A methionine on a helix, flanked by threonines and basic side chains, marks this site on a winged helix-turn-helix domain-containing protein from Burkholderiaceae. The binder is an 89-residue minibinder. All structures and binding outcomes here are computed, not measured.

Target sequence: VLLARIDSLLRRAYSLNAETAVREFGPYRFDANLKQAYVGDQPVNLTMKEFELALLLFQNLDRPLSRAHIVDLIWKQAADIPSRTLDTHMSMLRAKLGLRPGSGYRLTPIYGYGYRPERDERQEEVKS

Starting binder: QEDLEEEFADLGENFFSLYLQIDEMSDEQFEDYADALEEILDIEEDAIDEEDEEEEDEEEKKRFKKMLKAYRKILKWIRRYYRRLRRRQ

Folding the sequences together gives this model.
Amino acid sequence: VLLARIDSLLRRAYSLNAETAVREFGPYRFDANLKQAYVGDQPVNLTMKEFELALLLFQNLDRPLSRAHIVDLIWKQAADIPSRTLDTHMSMLRAKLGLRPGSGYRLTPIYGYGYRPERDERQEEVKS
Amino acid sequence: QEDLEEEFADLGENFFSLYLQIDEMSDEQFEDYADALEEILDIEEDAIDEEDEEEEDEEEKKRFKKMLKAYRKILKWIRRYYRRLRRRQ
């Protein structure tokens, strides 16, 4: 009850101020009201689940997330989604957001557990 | 409730989105995107071919395999379309 009330107040604050509904992580921006992602100034078309997953990941940088936890949050009560569904969504997110060395971020699989979204300060090594 | 329907709906949306964005993509963006779609198709085909032969829905498995083959043809067409688009540039 109290947690739901606090959450409701936070949601109203973000809805009444469209500029505060935008979450930024380096060059990545997520507009929660429009469900629209951007890389730099370029819009990136994510499906609804991809958007929710991306935002969850960026809000949990440097923190391992289990497959069960991610599935619970993103797919909620969807019965028996295949385990591979998370993997296909992660693959598409990497491609769509350009998450490679030099981007500042990466999605690290943790074998047998889940994924860790990470800040990645390493620079892309080109022609070394 | 069919969780596979949601996964295939996302797959279709991503194919459509690739087509809509194709004029604005760099070669690197296009190849990354197309390669991710191809990987997803590979993953789904392997999952359908898994050794769990005790499932009684062989007709549904055939339907899903046919659907995945259709998406592969679409991806091949999109790759050819992209190359033609770049030659006109």
């Amino acid at each position: 009850v109290l947690l739901a009330r606090i959450d409701s107040l936070l949601r109203r604050a973000y809805s009444l101020n469209a500029e505060t509904a935008v979450r930024e992580f380096g060059p990545y921006r997520f507009d929660a009201n429009l469900k629209q992602a951007y890389v730099g100034d370029q819009p990136v078309n994510l499906t609804m689940k991809e958007f929710e997953l991306a935002l969850l990941l960026f809000q949990n940088l440097d923190r391992p997330l289990s497959r069960a936890h991610i599935v619970d949050l993103i797919w909620k009560q969807a019965a028996d989604i295949p385990s591979r569904t998370l993997d296909t969504h992660m693959s598409m997110l990497r491609a769509k957001l350009g998450l490679r060395p030099g981007s500042g971020y990466r999605l690290t699989p943790i074998y047998g557990y889940g994924y860790r979204p990470e800040r990645d300060e390493r620079q892309e090594e080109v022609k070394s | 409730q069919e969780d596979l329907e949601e996964e295939f709906a996302d797959l279709g949306e991503n194919f459509f989105s690739l087509y809509l964005q194709i004029d604005e993509m760099s070669d690197e963006q296009f190849e990354d995107y197309a390669d991710a779609l191809e990987e997803i198709l590979d993953i789904e085909e392997d999952a359908i071919d898994e050794e769990d032969e005790e499932e009684e829905d062989e007709e549904e498995k055939k339907r899903f395999k046919k659907m995945l083959k259709a998406y592969r043809k679409i991806l091949k067409w999109i790759r050819r379309y992209y190359r033609r688009l770049r030659r006109r540039q």

The methionine is target M92, initially covered by Y33, A36, L37 and I40 from binder helix 2 and N14 from helix 1. On either side, binder acids pair with target R84 and R100. Each candidate is made from the best design so far, called the parent.

## Candidate 1: S17A+L37R

Judged against the parent, S17A+L37R confers diminished predicted binding. Binder S17 only grazes target N45, while L37 rests on M92. The variant has no reliable pose. A charge beside the methionine is a plausible cause, but the two mutations cannot be separated.

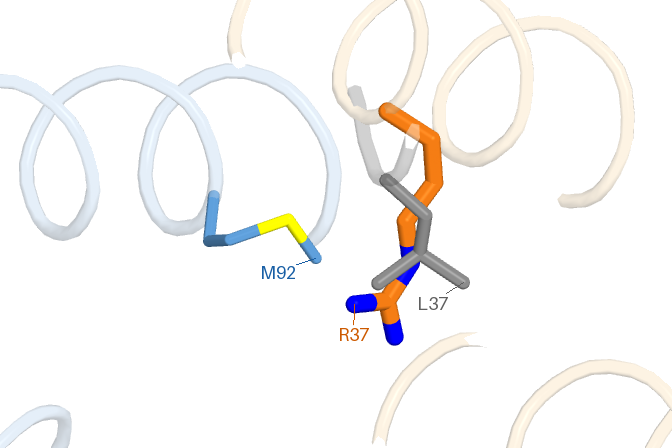
L37R beside target M92, with the old side chain gray, the new one orange and target residues blue. Here and below, any dashes link polar atoms that lie close in one sampled model; the text follows the consensus of the predictions, so the two can differ.

## Candidate 2: A36Q

Compared with the parent, the binder carrying A36Q shows a loss of predicted affinity. The alanine's methyl lies against target M92. Glutamine is longer and polar and may not fit there, though its placement is uncertain.

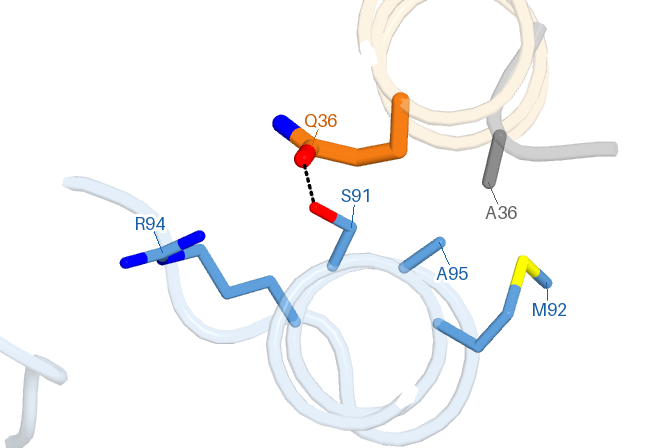
A36Q with target S91, M92, R94 and A95.

## Candidate 3: D32E

The modelled effect of D32E on binding is about neutral. Either acid touches target A95 and forms a salt bridge with R100, whose flexibility probably absorbs the extra length. D32 stays.

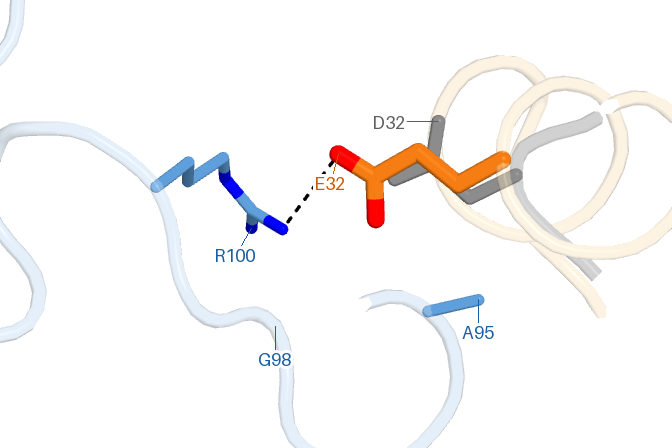
D32E with target A95, G98 and R100.

## Candidate 4: E28D

The binder bearing E28D is predicted to stick about as well as the parent. The shorter acid loses its packing and salt bridge with target R100 and sits near the like-charged E124. That bridge seems dispensable, perhaps because binder D32 also pairs with R100. E28 stays.

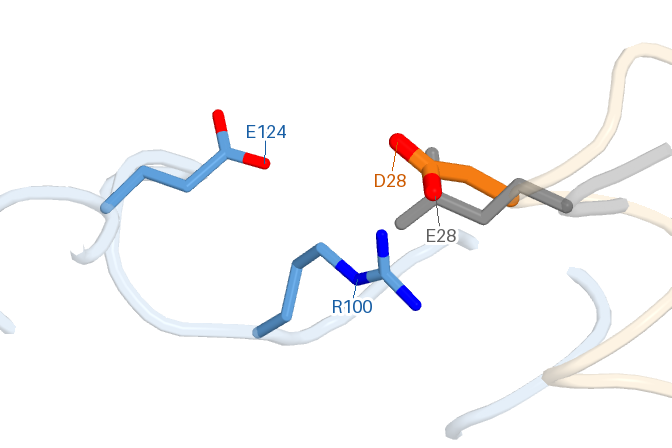
E28D with target R100 and E124.

## Candidate 5: A47G

A47G confers improved predicted binding and is carried forward. The alanine, on helix 2, lies against target R84, which glycine hardly reaches. The contacts do not explain the gain.

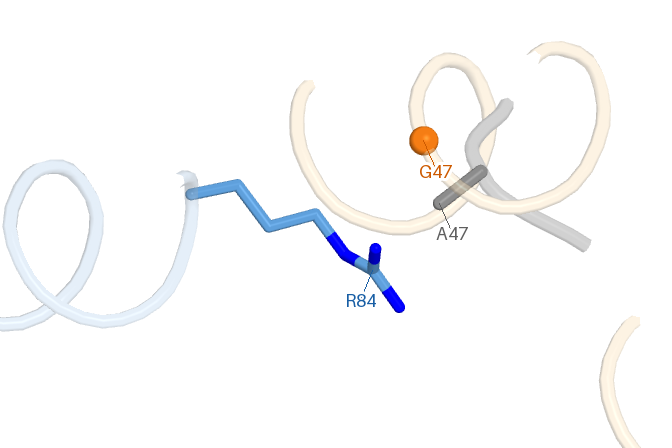
A47G beside target R84.

## Candidate 6: A36Y

The binder carrying A36Y shows a large loss of predicted affinity. An aromatic ring replaces the methyl against target M92, and no dependable pose emerges. The helix probably lies too close to the target to admit such bulk.

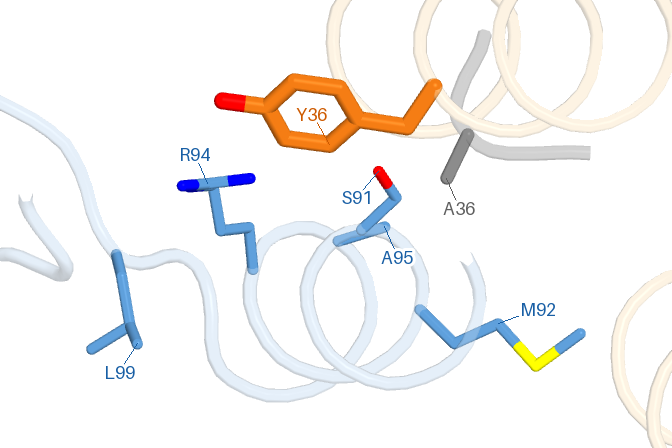
A36Y with target S91, M92, R94, A95 and L99.

## Candidate 7: L37M

The computed effect of L37M on binding is detrimental. The new side chain still meets target M92, but binder N14 loses its contact there, while binder D3 gains one with target P82. Branched leucine may organize the packing around M92 better than flexible methionine.

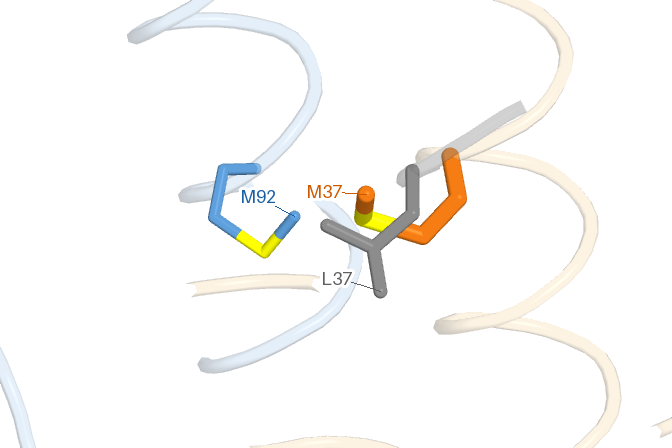
L37M beside target M92.

## Candidate 8: I40K

The binder bearing I40K is expected to stick far worse than the parent. Isoleucine covers target T88 and M92, and the lysine variant cannot be placed with confidence. Burying a charge in this largely nonpolar contact is the likely cost.

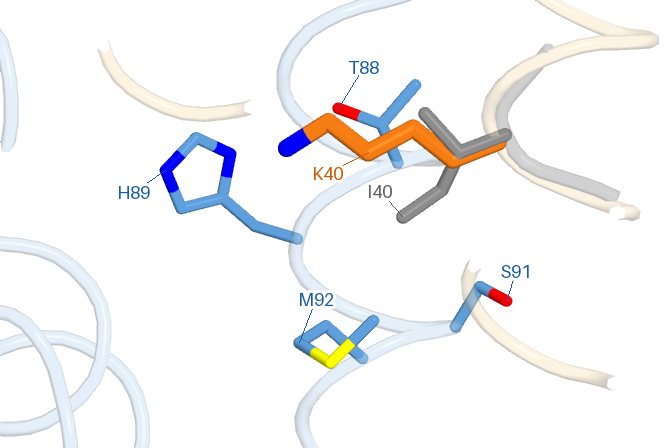
I40K, laid onto the parent's pose, with target T88, H89, S91 and M92.

## Candidate 9: A36V

Against the parent, A36V confers greatly diminished predicted binding, leaving no trustworthy pose. Valine is nonpolar like the alanine that touches target M92, but wider and less suited to a helix. With glutamine and tyrosine also losing, size is the simplest shared explanation.

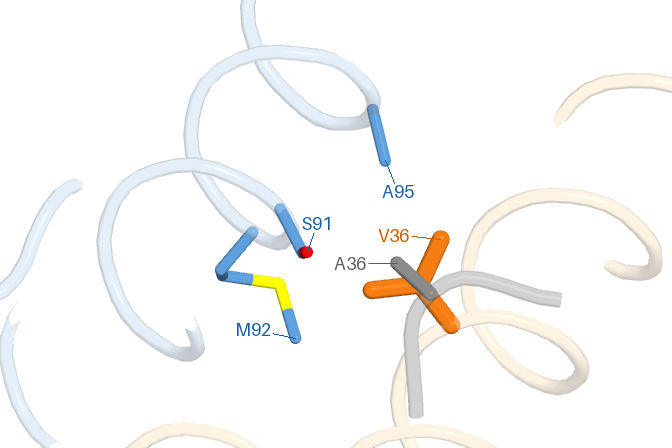
A36V with target S91, M92 and A95.

## Candidate 10: Y33I+E44I

The binder carrying Y33I+E44I shows a gain in predicted affinity and becomes the parent. Position 33 keeps its contact with target K96 and trades M92 for A95, a nonpolar partner suited to isoleucine. Position 44 gives up its salt bridge and only brushes target R84. Meanwhile, binder E7 pairs with R84, Q29 gains a hydrogen bond to target Q42, and D3 settles against target P82. The gain may reflect this wider adjustment, and neither mutation can be credited alone.

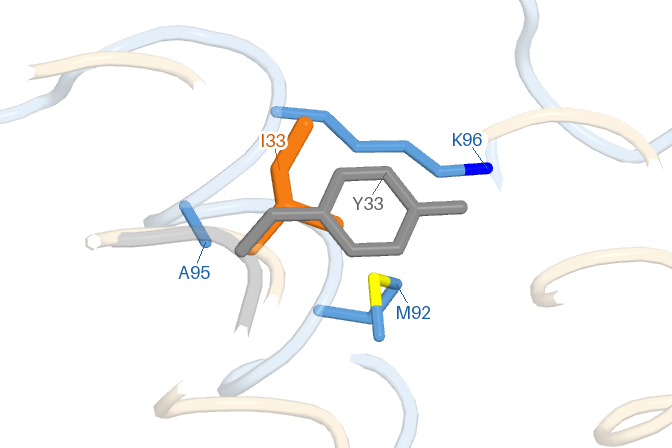
Y33I with target M92, A95 and K96.

## Candidate 11: D3I

The predicted effect of D3I on binding is favorable, and the mutation is kept. In the parent, this helix 1 aspartate touches target P82 but lies near target D80, another negative charge. Isoleucine preserves the proline contact, probably matching the nonpolar ring better while removing the repulsion.

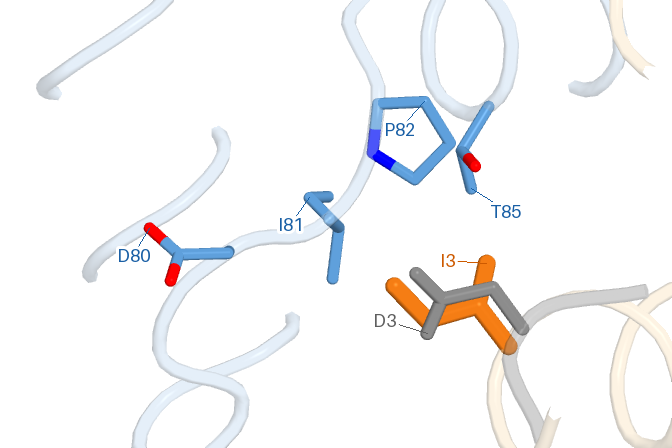
D3I with target D80, I81, P82 and T85.

## Candidate 12: I44D

The binder bearing I44D is predicted to stick far worse than the parent. I44 scarcely contacts target R84 and the variant's pose is unresolved, so the contacts offer little explanation. An acid near arginine looks attractive, and glutamate forms a salt bridge here in the starting design. Aspartate's shorter reach and poorer helix propensity may be the difference.

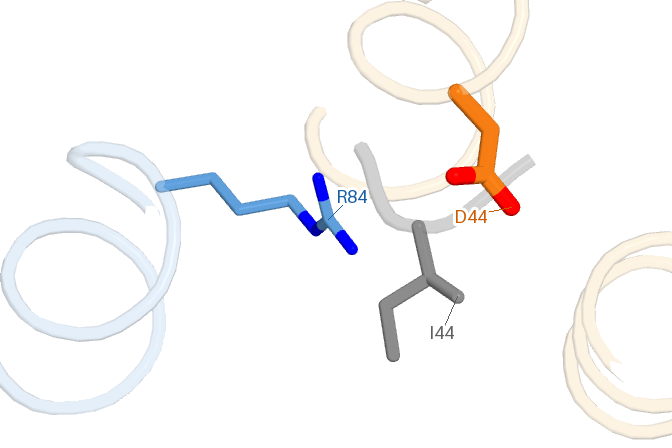
I44D, laid onto the parent's pose, beside target R84.

## Candidate 13: Q29T

Relative to the parent, Q29T confers diminished modelled binding. Glutamine reaches from helix 2 to hydrogen bond with Q42 in a target loop, whereas threonine merely skims target R100. It is probably too short to keep that bond.

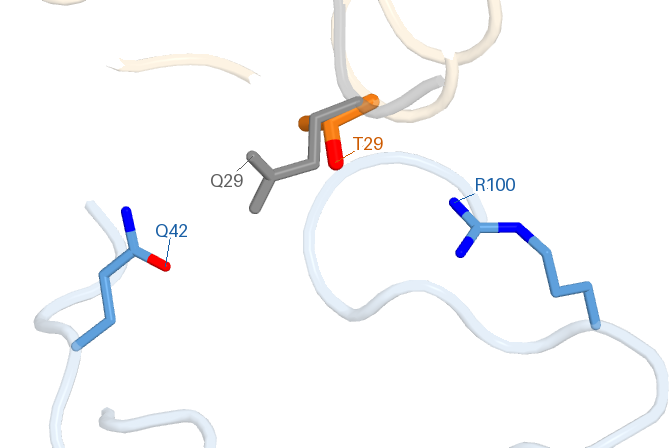
Q29T with target Q42 and R100.

## Candidate 14: I33L+E39L

The binder carrying I33L+E39L shows a large loss of computed affinity. L33 retains the contacts with target A95 and K96, but L39 cannot make glutamate's hydrogen bond to target S91. Binder A36 also comes away from target M92. Either lost contact could matter, and neither mutation is tested alone.

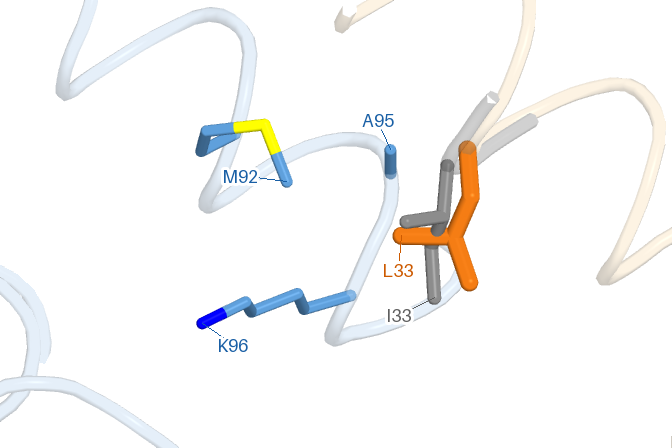
I33L with target M92, A95 and K96.

## Candidate 15: N14A

The predicted effect of N14A on binding is strongly detrimental. Asparagine's amide, both donor and acceptor, hydrogen bonds to target E50 and K96 while the side chain leans on M92. Alanine can make neither bond, and the lack of a reliable pose suggests that helix 1 loses an anchor.

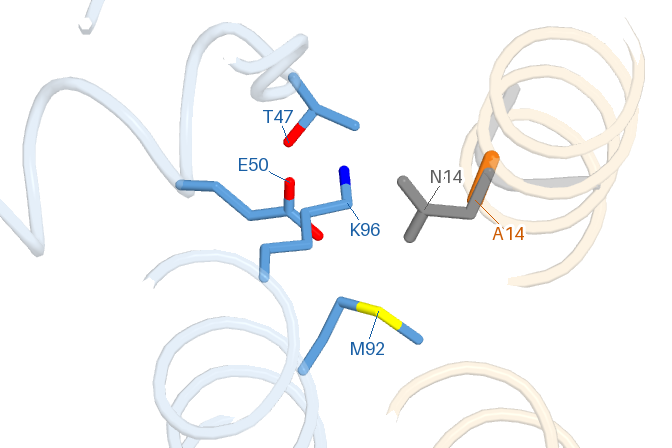
N14A, laid onto the parent's pose, with target T47, E50, M92 and K96.

## Candidate 16: E13K+S17V

The binder bearing E13K+S17V is expected to stick worse than the parent. E13 rests against target T47, but lysine finds no lasting partner. V17, like serine, hardly meets target N45, and the bond between binder Q29 and target Q42 disappears. Charge reversal near a largely basic site may contribute, though the pair does not isolate it.

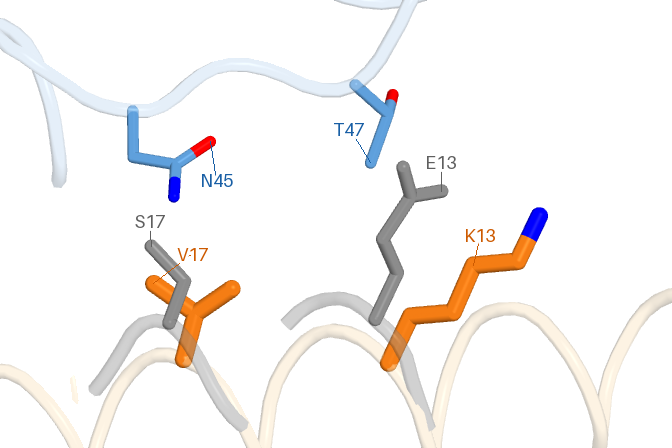
E13K+S17V with target N45 and T47.

## Candidate 17: I40V

Judged against the parent, I40V confers improved predicted binding and is kept. Valine maintains the contacts with target T88 and M92 with one carbon fewer. It may let the helix seat more comfortably, but the unchanged partners leave the reason open.

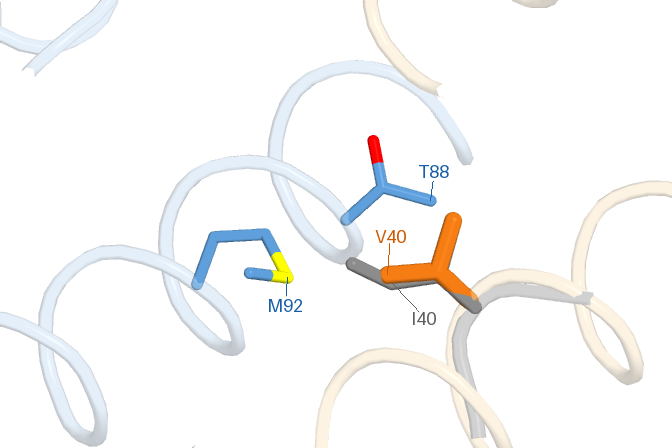
I40V with target T88 and M92.

## The resulting design

The overall best is candidate 17, which carries D3I+Y33I+I40V+E44I+A47G. It is predicted to bind far better than the starting design, with a confidently modelled interface.

Final binder: QEILEEEFADLGENFFSLYLQIDEMSDEQFEDIADALEEVLDIIEDGIDEEDEEEEDEEEKKRFKKMLKAYRKILKWIRRYYRRLRRRQ

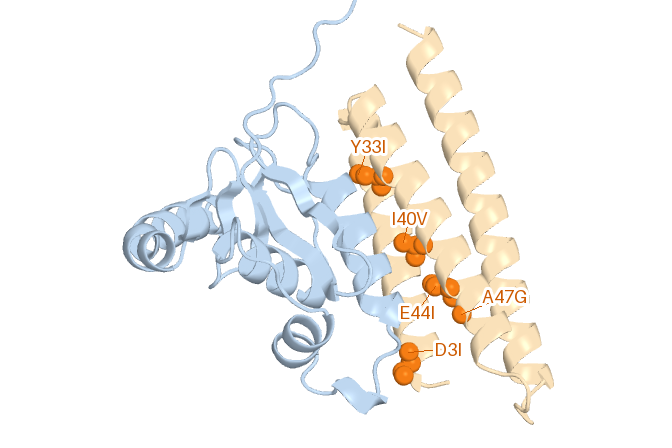
The final complex, with the target pale blue, the binder pale orange and side chains that differ from the start as orange spheres.

## What this target wants

The predictions favor compact nonpolar side chains around target M92 and T88: alanine at binder position 36, leucine at 37 and valine at 40. They disfavor every larger residue tried at 36, methionine at 37 and lysine at 40. Isoleucine suits position 3, against target P82, better than an acid close to D80.

Around that core, the models favor hydrogen bonding groups with enough reach: binder N14 to target E50 and K96, Q29 to Q42 and, less certainly, E39 to S91. Acids complement the flanking target arginines, with binder E7 and E51 at R84 and E28 and D32 at R100, where either acid length is tolerated. I33 and I44 are favored as a pair, and G47 for reasons the contacts do not reveal. Aspartate at 44 is best avoided, as are the combinations S17A+L37R, I33L+E39L and E13K+S17V.